Designing a minibinder against a CheW-like domain-containing protein

The target is a CheW-like domain-containing protein from Cyanophyceae.

Target sequence: MIQEYCRLRVSSLLRIAIPVDYVDEVLQLQSQDISPIPAVHPCLLGVTNQRGSLLWVLHLEKFFGIQPMPLAKPIMAIALRLAMPDGEIRRLACVVMGLEEIITLDPQKLFPVPDKLPPRSKSLLLGLAKIDGNTYGIVNINEIFRILNPDVGISEESAKLVGISTA

Starting binder sequence: SKLRDFMVEVKEFIGTGKYSEKEIKESLDKLEKMWEKSGGNPGLALELIFNLLDIADPSKENKEKIDRLIKKVESN

In silico complex, binder last:
């Protein structure tokens, strides 16, 4: 079962790939377009207004535990979408350093992730692929949304962080 | 950081495809020393592991060095 993947540079040394089916659109943002929200997950830069709706912006480099470089001007992000079991669509913009060509991969032929990666990195990767001499981490999109839980962030995590307490 | 700068050099060097097992060994030894001097930098761990995995078809000796360095980085 071959699928199309969008290849992304998270940093100058870290490459990942995401199934195209999760990719909603590519964004270019100015830093002032992102409104910081206090007391949220530290990897969330804030929210941006996307056609009248709020869209959380994730610093993907930080999320993978990489020492972050200064954000580019403009900020390039890729908006992801995930259909939840309840039928709702969750969206999240992920800041990236760059986009690469779309490629096809067989998700059944991934190399295993090393066993003792830092826990965050291990849970975020489904496997590895080597493409044109570069190692790509195949990202577990569901895990990104589970950890951040942006819509449940209207629940416990976001409520705590914007002063709508559950504790 | 000097470690990250050297990691970039190694990535570019690997990308040429024109390297000997001796040159890889020297790069691995220097990476290991710089990693140890830094006290292990968790912010560079994932990038270093990906760098090491990019090395194609290493000799048995260099494969063992790669595996050992990956484990050292993982335990940081």
């Amino acid at each position: 079962m071959i699928q199309e993947y969008c290849r992304l540079r998270v940093s100058s040394l870290l490459r990942i790939a995401i199934p195209v089916d999760y990719v909603d659109e590519v964004l270019q943002l100015q830093s002032q377009d992102i409104s910081p929200i206090p007391a949220v997950h530290p990897c969330l830069l804030g929210v941006t207004n996307q056609r009248g709706s709020l869209l959380w912006v994730l610093h993907l480099e930080k999320f993978f535990g990489i020492q972050p470089m200064p954000l580019a001007k403009p900020i390039m992000a890729i908006a992801l979408r995930l259909a939840m079991p309840d039928g709702e669509i969750r969206r999240l913009a992920c800041v990236v350093m760059g986009l690469e060509e779309i490629i096809t991969l067989d998700p059944q032929k991934l190399f295993p992730v090393p066993d003792k990666l830092p826990p965050r990195s291990k849970s975020l990767l489904l496997g590895l692929a080597k493409i044109d001499g570069n190692t790509y981490g195949i990202v577990n999109i569901n895990e990104i949304f589970r950890i951040l839980n942006p819509d449940v962030g209207i629940s416990e995590e976001s409520a705590k962080l914007v002063g709508i307490s559950t504790a | 950081s000097k470690l990250r700068d050297f990691m970039v050099e190694v990535k570019e060097f690997i990308g040429t495809g024109k390297y000997s097992e001796k040159e890889i060994k020297e790069s691995l030894d220097k990476l290991e020393k710089m990693w140890e001097k830094s006290g292990g930098n968790p912010g560079l761990a994932l990038e270093l592991i990906f760098n090491l995995l990019d090395i194609a078809d290493p000799s048995k000796e260099n494969k063992e060095k790669i595996d050992r360095l990956i484990k050292k980085v993982e335990s940081n």

However plausible they look, the structures and binding effects described here are all computed, not measured.

1. Leu46Ala versus the starting sequence: predicted to be far weaker. Binder Leu46 sits on helix 3 and nestles among target Leu14, Phe64, Leu117 and Ser121, a mostly hydrophobic patch. With alanine there, the binder has no reliable predicted placement on the target. Alanine suits a helix well, so the likelier trouble is that a methyl group cannot cover the surface that leucine does. The starting design remains the parent sequence, meaning the best so far and the basis for each new variant.

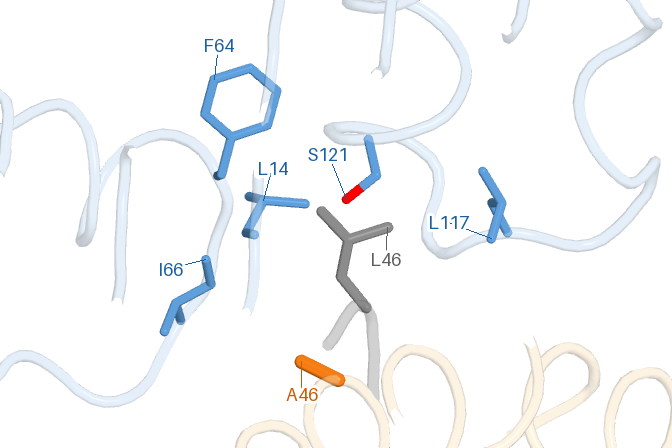
Leu46Ala overlaid on the parent's pose, with the old side chain in gray, the new one in orange, and target Leu14, Phe64, Ile66, Leu117 and Ser121 in blue. Dashes in these pictures mark polar contacts in a single prediction; only those that persist from model to model count as bonds in the text.

2. A note on Glu74Asp: it sharply weakens predicted affinity for the target. Binder Glu74, on helix 4, lies against target Lys116, whereas the aspartate variant yields no trustworthy complex. The replacement keeps the negative charge and removes just one methylene. Shorter reach or aspartate's lower helix propensity could matter, although that modest contact hardly explains so large a loss. Glu74 stays.

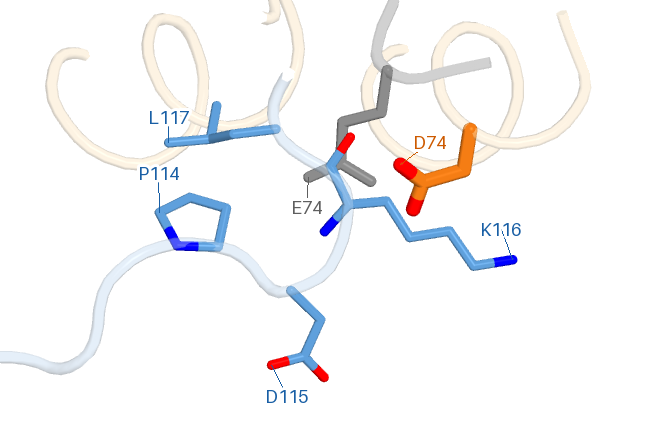
Glu74Asp overlaid on the parent's pose, beside target Pro114, Asp115, Lys116 and Leu117.

3. Glu47His on this target: a probable impairment, and a large one in the prediction. On binder helix 3, Glu47 hydrogen-bonds to target Ser11 while resting against Leu13 and Ile66. Glutamate suits such a mixed site because it carries a polar tip on a flexible carbon stem. Histidine's rigid ring presumably cannot serve both purposes, and the modelled binding mode becomes uncertain. The replacement is dropped.

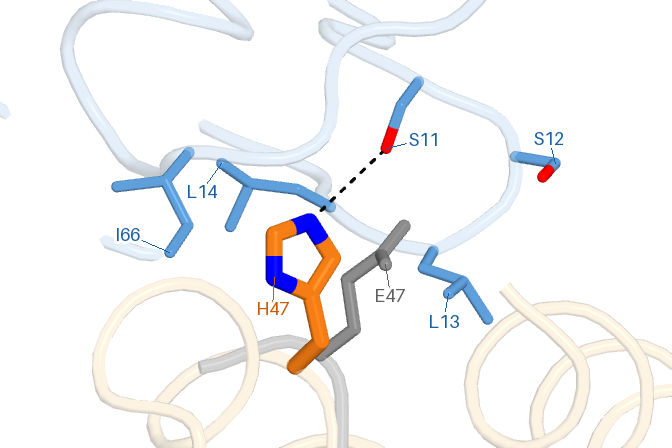
Glu47His with target Ser11, Ser12, Leu13, Leu14 and Ile66.

4. If Leu46Glu is introduced into the binder, binding is expected to weaken greatly. The leucine's fit against target Leu14, Phe64, Leu117 and Ser121 gives way to a poorly defined complex. Glutamate has more length than alanine, but burying its charge among greasy side chains would mean stripping away water with little in return. Taken together, the two replacements suggest that this position needs both bulk and nonpolar character. Leu46 is kept.

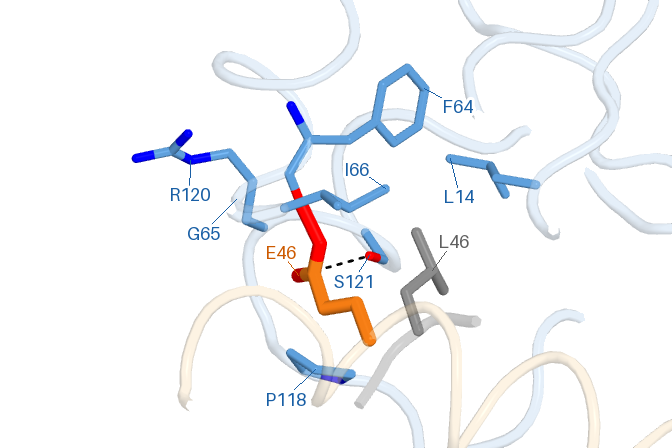
Leu46Glu with target Leu14, Phe64, Gly65, Ile66, Pro118, Arg120 and Ser121.

5. Leu53Phe versus the parent sequence: much weaker in the prediction. Binder Leu53, farther along helix 3, hydrogen-bonds through its backbone to target Lys130. The variant finds no convincing position on the target. Phenylalanine has the same backbone atoms, so that contact does not explain the result; perhaps the larger ring is hard to accommodate with the rest of the binder as it stands. The parent is unchanged.

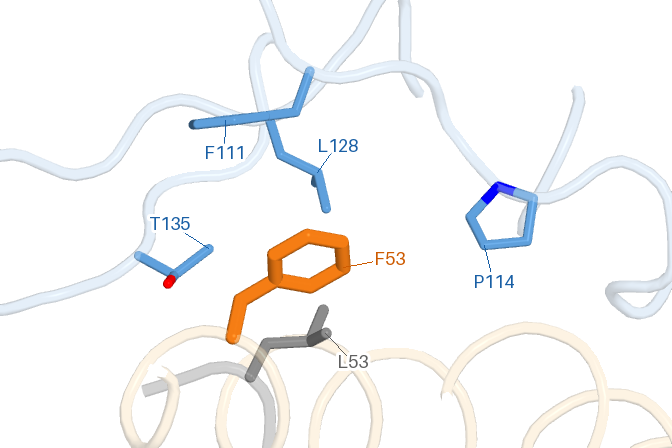
Leu53Phe with target Phe111, Pro114, Leu128 and Thr135.

6. As for Asp54Tyr, it severely weakens computed affinity. Asp54, on binder helix 3, leans on target Asn134 and hydrogen-bonds to both the backbone and the side chain of Thr135. A short carboxylate is well suited to this kind of close polar fit. Tyrosine is uncharged and holds its hydroxyl much farther out, so it probably cannot reproduce those bonds, and no dependable complex emerges. Asp54 is retained.

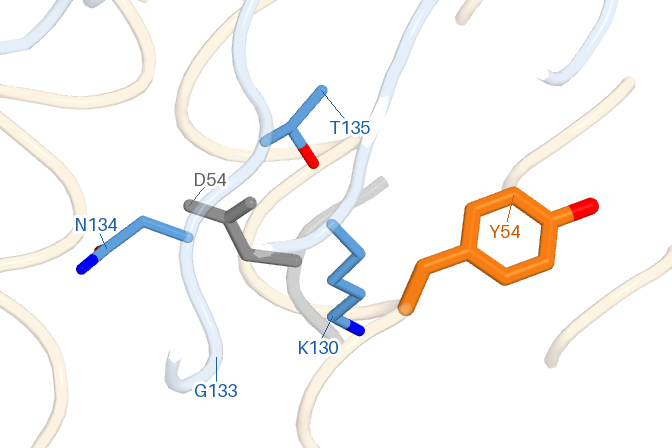
Asp54Tyr overlaid on the parent's pose, near target Lys130, Gly133, Asn134 and Thr135.

7. Leu53Ile/Glu74Asp on this target: a large predicted impairment. In the parent, these binder positions supply the backbone hydrogen bond to target Lys130 and the contact with target Lys116. The variant's placement is too uncertain to say what becomes of either. Glu74Asp is already damaging alone and could account for the loss, so little can be concluded about isoleucine, even though its branching near the backbone is generally less comfortable in a helix. Neither replacement is kept.

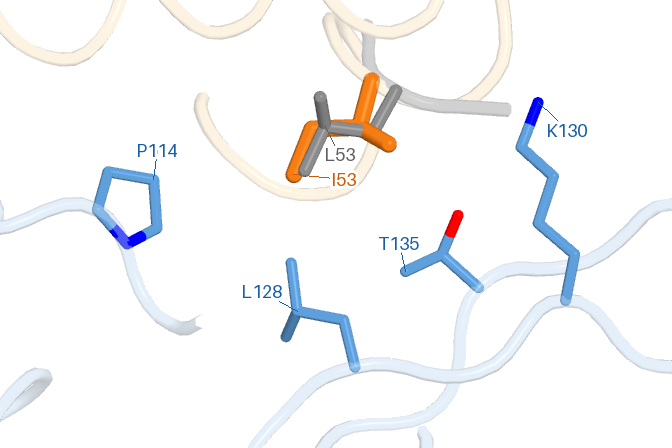
Leu53Ile with target Pro114, Leu128, Lys130 and Thr135.

8. If Arg4Trp/Leu53Glu goes into the binder, binding is predicted to fall steeply. Arg4, on binder helix 1, hydrogen-bonds to target Ser12 in the parent, and Leu53 has its backbone bond to target Lys130. The variant does not settle into a credible binding mode. Tryptophan trades a flexible cation for a bulky ring, while glutamate brings a charge close to target Pro114 and Leu128. Either could be responsible, and both are discarded.

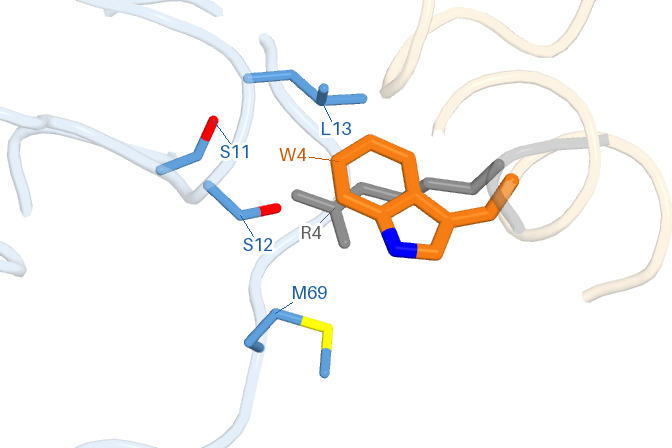
Arg4Trp overlaid on the parent's pose, with target Ser11, Ser12, Leu13 and Met69.

9. Val8Leu/Pro42Gly versus the parent sequence: computed to be far weaker. Binder Val8, on helix 1, touches target Leu13, while Pro42, at the start of helix 3, only grazes target Gly65. With both replaced, the docking becomes unreliable. Leucine might crowd the target loop around Leu13, and glycine might loosen a helix end that proline holds rigid, but the pair does not separate these possibilities. The parent stands.

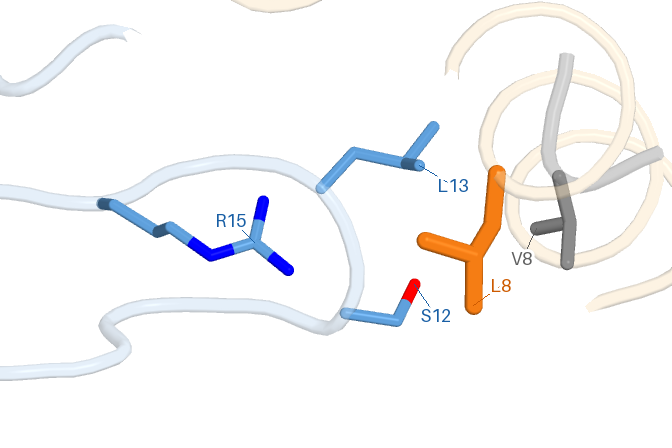
Val8Leu with target Ser12, Leu13 and Arg15.

10. A note on Phe50Leu/Leu53Tyr: it greatly lowers predicted affinity. Binder Phe50, in the middle of helix 3, spreads its ring across target Leu14, Leu125, Leu128, Thr135, Tyr136 and Gly137. Leucine would probably underfill that broad site, while tyrosine adds bulk and a hydroxyl where binder Leu53 makes its backbone bond to target Lys130. There is no well-defined complex to inspect, and the loss cannot be assigned to either replacement alone. Both are left behind.

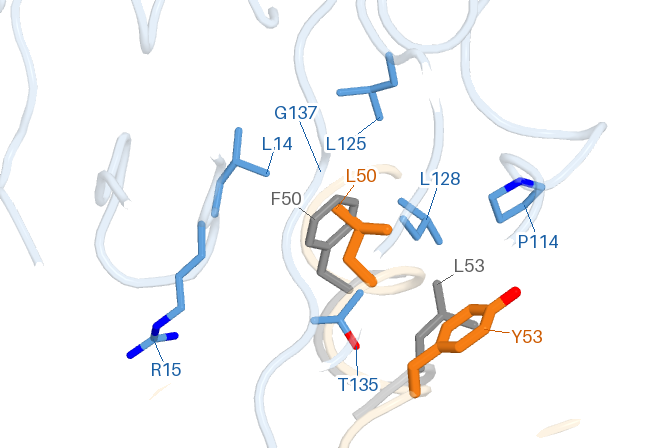
Phe50Leu/Leu53Tyr with target Leu14, Arg15, Pro114, Leu125, Leu128, Thr135 and Gly137.

11. Gly40Lys on this target: a predicted improvement. Position 40 lies in the binder loop leading into helix 3, and neither glycine nor lysine makes a lasting contact with the target. The changes appear elsewhere. Binder Pro42 now rests on target Pro118, while the backbone hydrogen bond from binder Gly43 to target Gln67 disappears, as does the contact of binder Ile49 with target Leu117. Replacing a flexible glycine may restrict the loop and reseat the helix, though the contacts alone do not explain why the trade is favorable. This variant becomes the parent sequence.

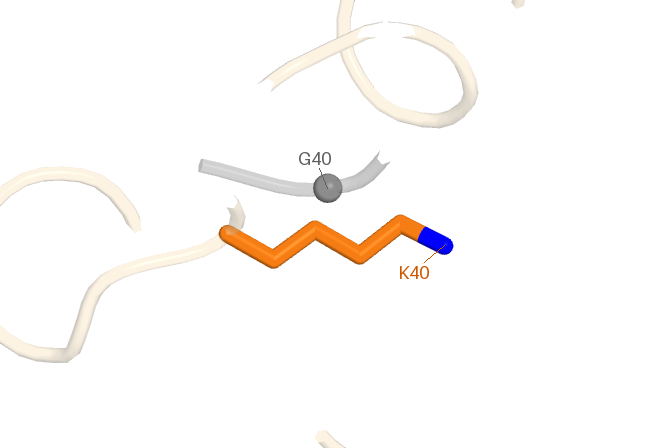
Gly40Lys, with no target residue near enough to be drawn.

12. If Leu53Phe is introduced into the new parent, binding is expected to weaken drastically. As in variant 5, a complex in which the backbone of binder Leu53 bonds to target Lys130 gives way to one with no clear arrangement. Whatever Lys40 does for the loop, it is evidently not enough to make the ring acceptable at position 53. The parent keeps Lys40 and Leu53.

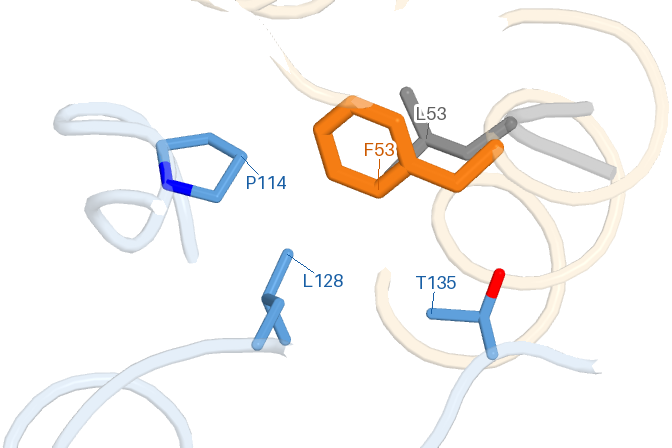
Leu53Phe with target Pro114, Leu128 and Thr135.

13. Glu47Thr/Phe50Gln versus the parent sequence: far weaker, as modelled. Both replacements fall on the binding face of helix 3, and the binder can no longer be placed with any certainty. Threonine is probably too short to link target Ser11 with Leu13 and Ile66 as glutamate does. Glutamine puts a polar amide where the phenyl ring meets target Leu14, Leu125 and Leu128. Each is a reasonable cause, neither is tested alone, and neither is carried forward.

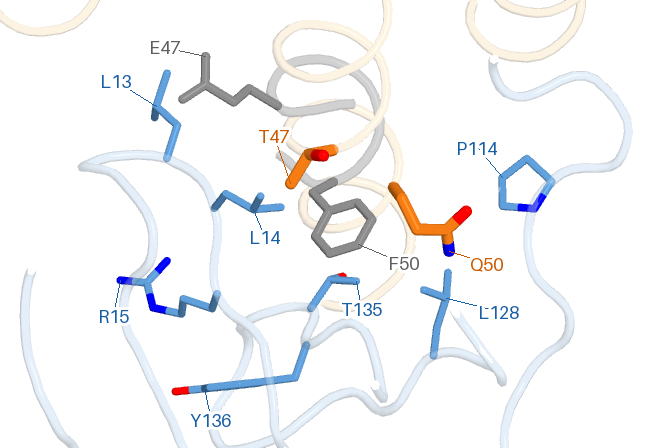
Glu47Thr/Phe50Gln overlaid on the parent's pose, with target Leu13, Leu14, Arg15, Pro114, Leu128, Thr135 and Tyr136.

14. As for Leu53Phe/Pro58Ile, it greatly improves predicted affinity. In place of Leu53's backbone bond to target Lys130, binder Phe53 lays its ring against target Pro114 and Leu128, extending the hydrophobic contact beside Phe50. Target Lys130 finds a new partner in binder Asp57, which lies against it and forms a salt bridge. Position 58, at the far end of helix 3, has no persistent target contact as either proline or isoleucine. Yet Pro58Ile is all that separates this variant from variant 12, so it clearly matters when Phe53 is present. Proline restricts the backbone and lacks an amide hydrogen, and removing it may let the helix end adjust so that both the ring and Asp57 fit. Pro58Ile is not tried alone, so how much Phe53 adds is unknown. Both replacements join Lys40 in the parent sequence.

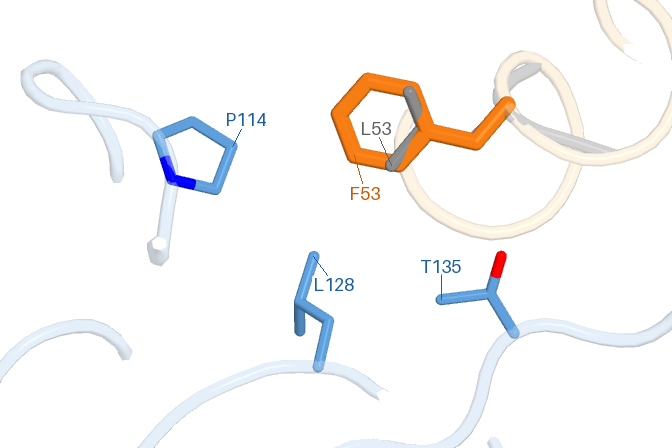
Leu53Phe in the Leu53Phe/Pro58Ile variant, with target Pro114, Leu128 and Thr135.

15. Arg4Ile/Leu46Met on this target: a predicted impairment. In the current parent, binder Arg4 touches target Leu13 and forms a salt bridge with Glu61; isoleucine keeps only the nonpolar contact. Methionine at binder position 46 still meets target Leu14 and Phe64 but loses Leu117 and Ser121. Elsewhere, binder Asp54 gains a salt bridge to target Lys130, while binder Asp57 stops packing against that lysine and binder Phe50 loses touch with target Tyr136. The missing charge pair at position 4 and the thinner packing plausibly outweigh the gain, but their shares cannot be separated. The parent is retained.

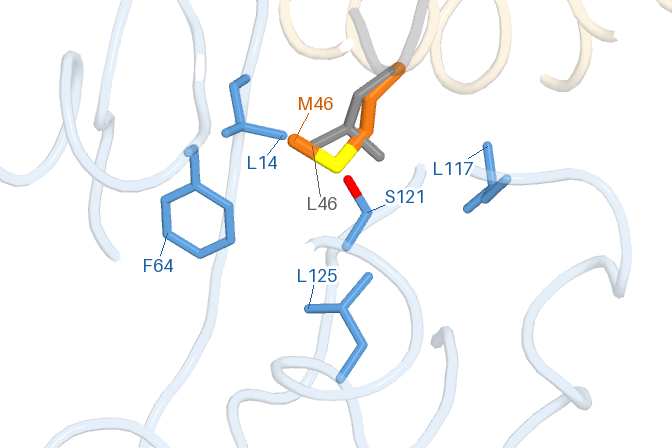
Leu46Met with target Leu14, Phe64, Leu117, Ser121 and Leu125.

The best design overall is variant 14, which carries Gly40Lys/Leu53Phe/Pro58Ile. It is predicted to bind far better than the starting design, and its interface is modelled with confidence.

Final binder sequence: SKLRDFMVEVKEFIGTGKYSEKEIKESLDKLEKMWEKSGKNPGLALELIFNLFDIADISKENKEKIDRLIKKVESN

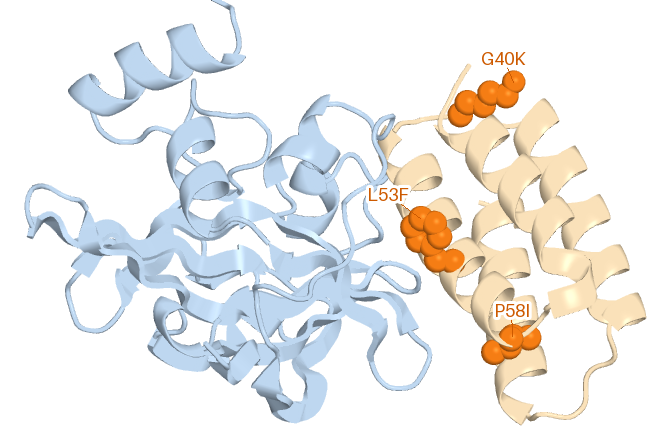
The whole final complex, with the target in pale blue, the binder in pale orange, and the side chains that differ from the start as orange spheres.

The predictions favor a binder whose helix 3 presents a hydrophobic ridge. That means leucine at 46 for the patch around target Phe64 and Leu117, and phenylalanine at 50 for the broad site around target Leu14, Leu125 and Leu128, although position 50 is only tested in paired replacements. Phenylalanine at 53 extends the ridge to target Pro114, but it is favored only alongside Pro58Ile.

Around the ridge, the favored polar side chains are glutamate at 47 for target Ser11, aspartate at 54 for target Thr135, and aspartate at 57 for target Lys130. On helix 1, binder Arg4, Met7 and Val8 gather around target Leu13, with Arg4 also pairing with target Glu61 and binder Lys11 bonding to target Asn134. On helix 4, glutamate at 74 lies against target Lys116.

The predictions argue against a small or negatively charged residue at 46, histidine at 47, tyrosine at 54, and even the conservative switch to aspartate at 74. They also reward attention to the ends of the main binding helix. Lysine for glycine at 40 and, with Phe53 present, isoleucine for proline at 58 both help without any stable contact with the target, so a side chain that is disfavored in one setting may deserve another try once the nearby backbone changes.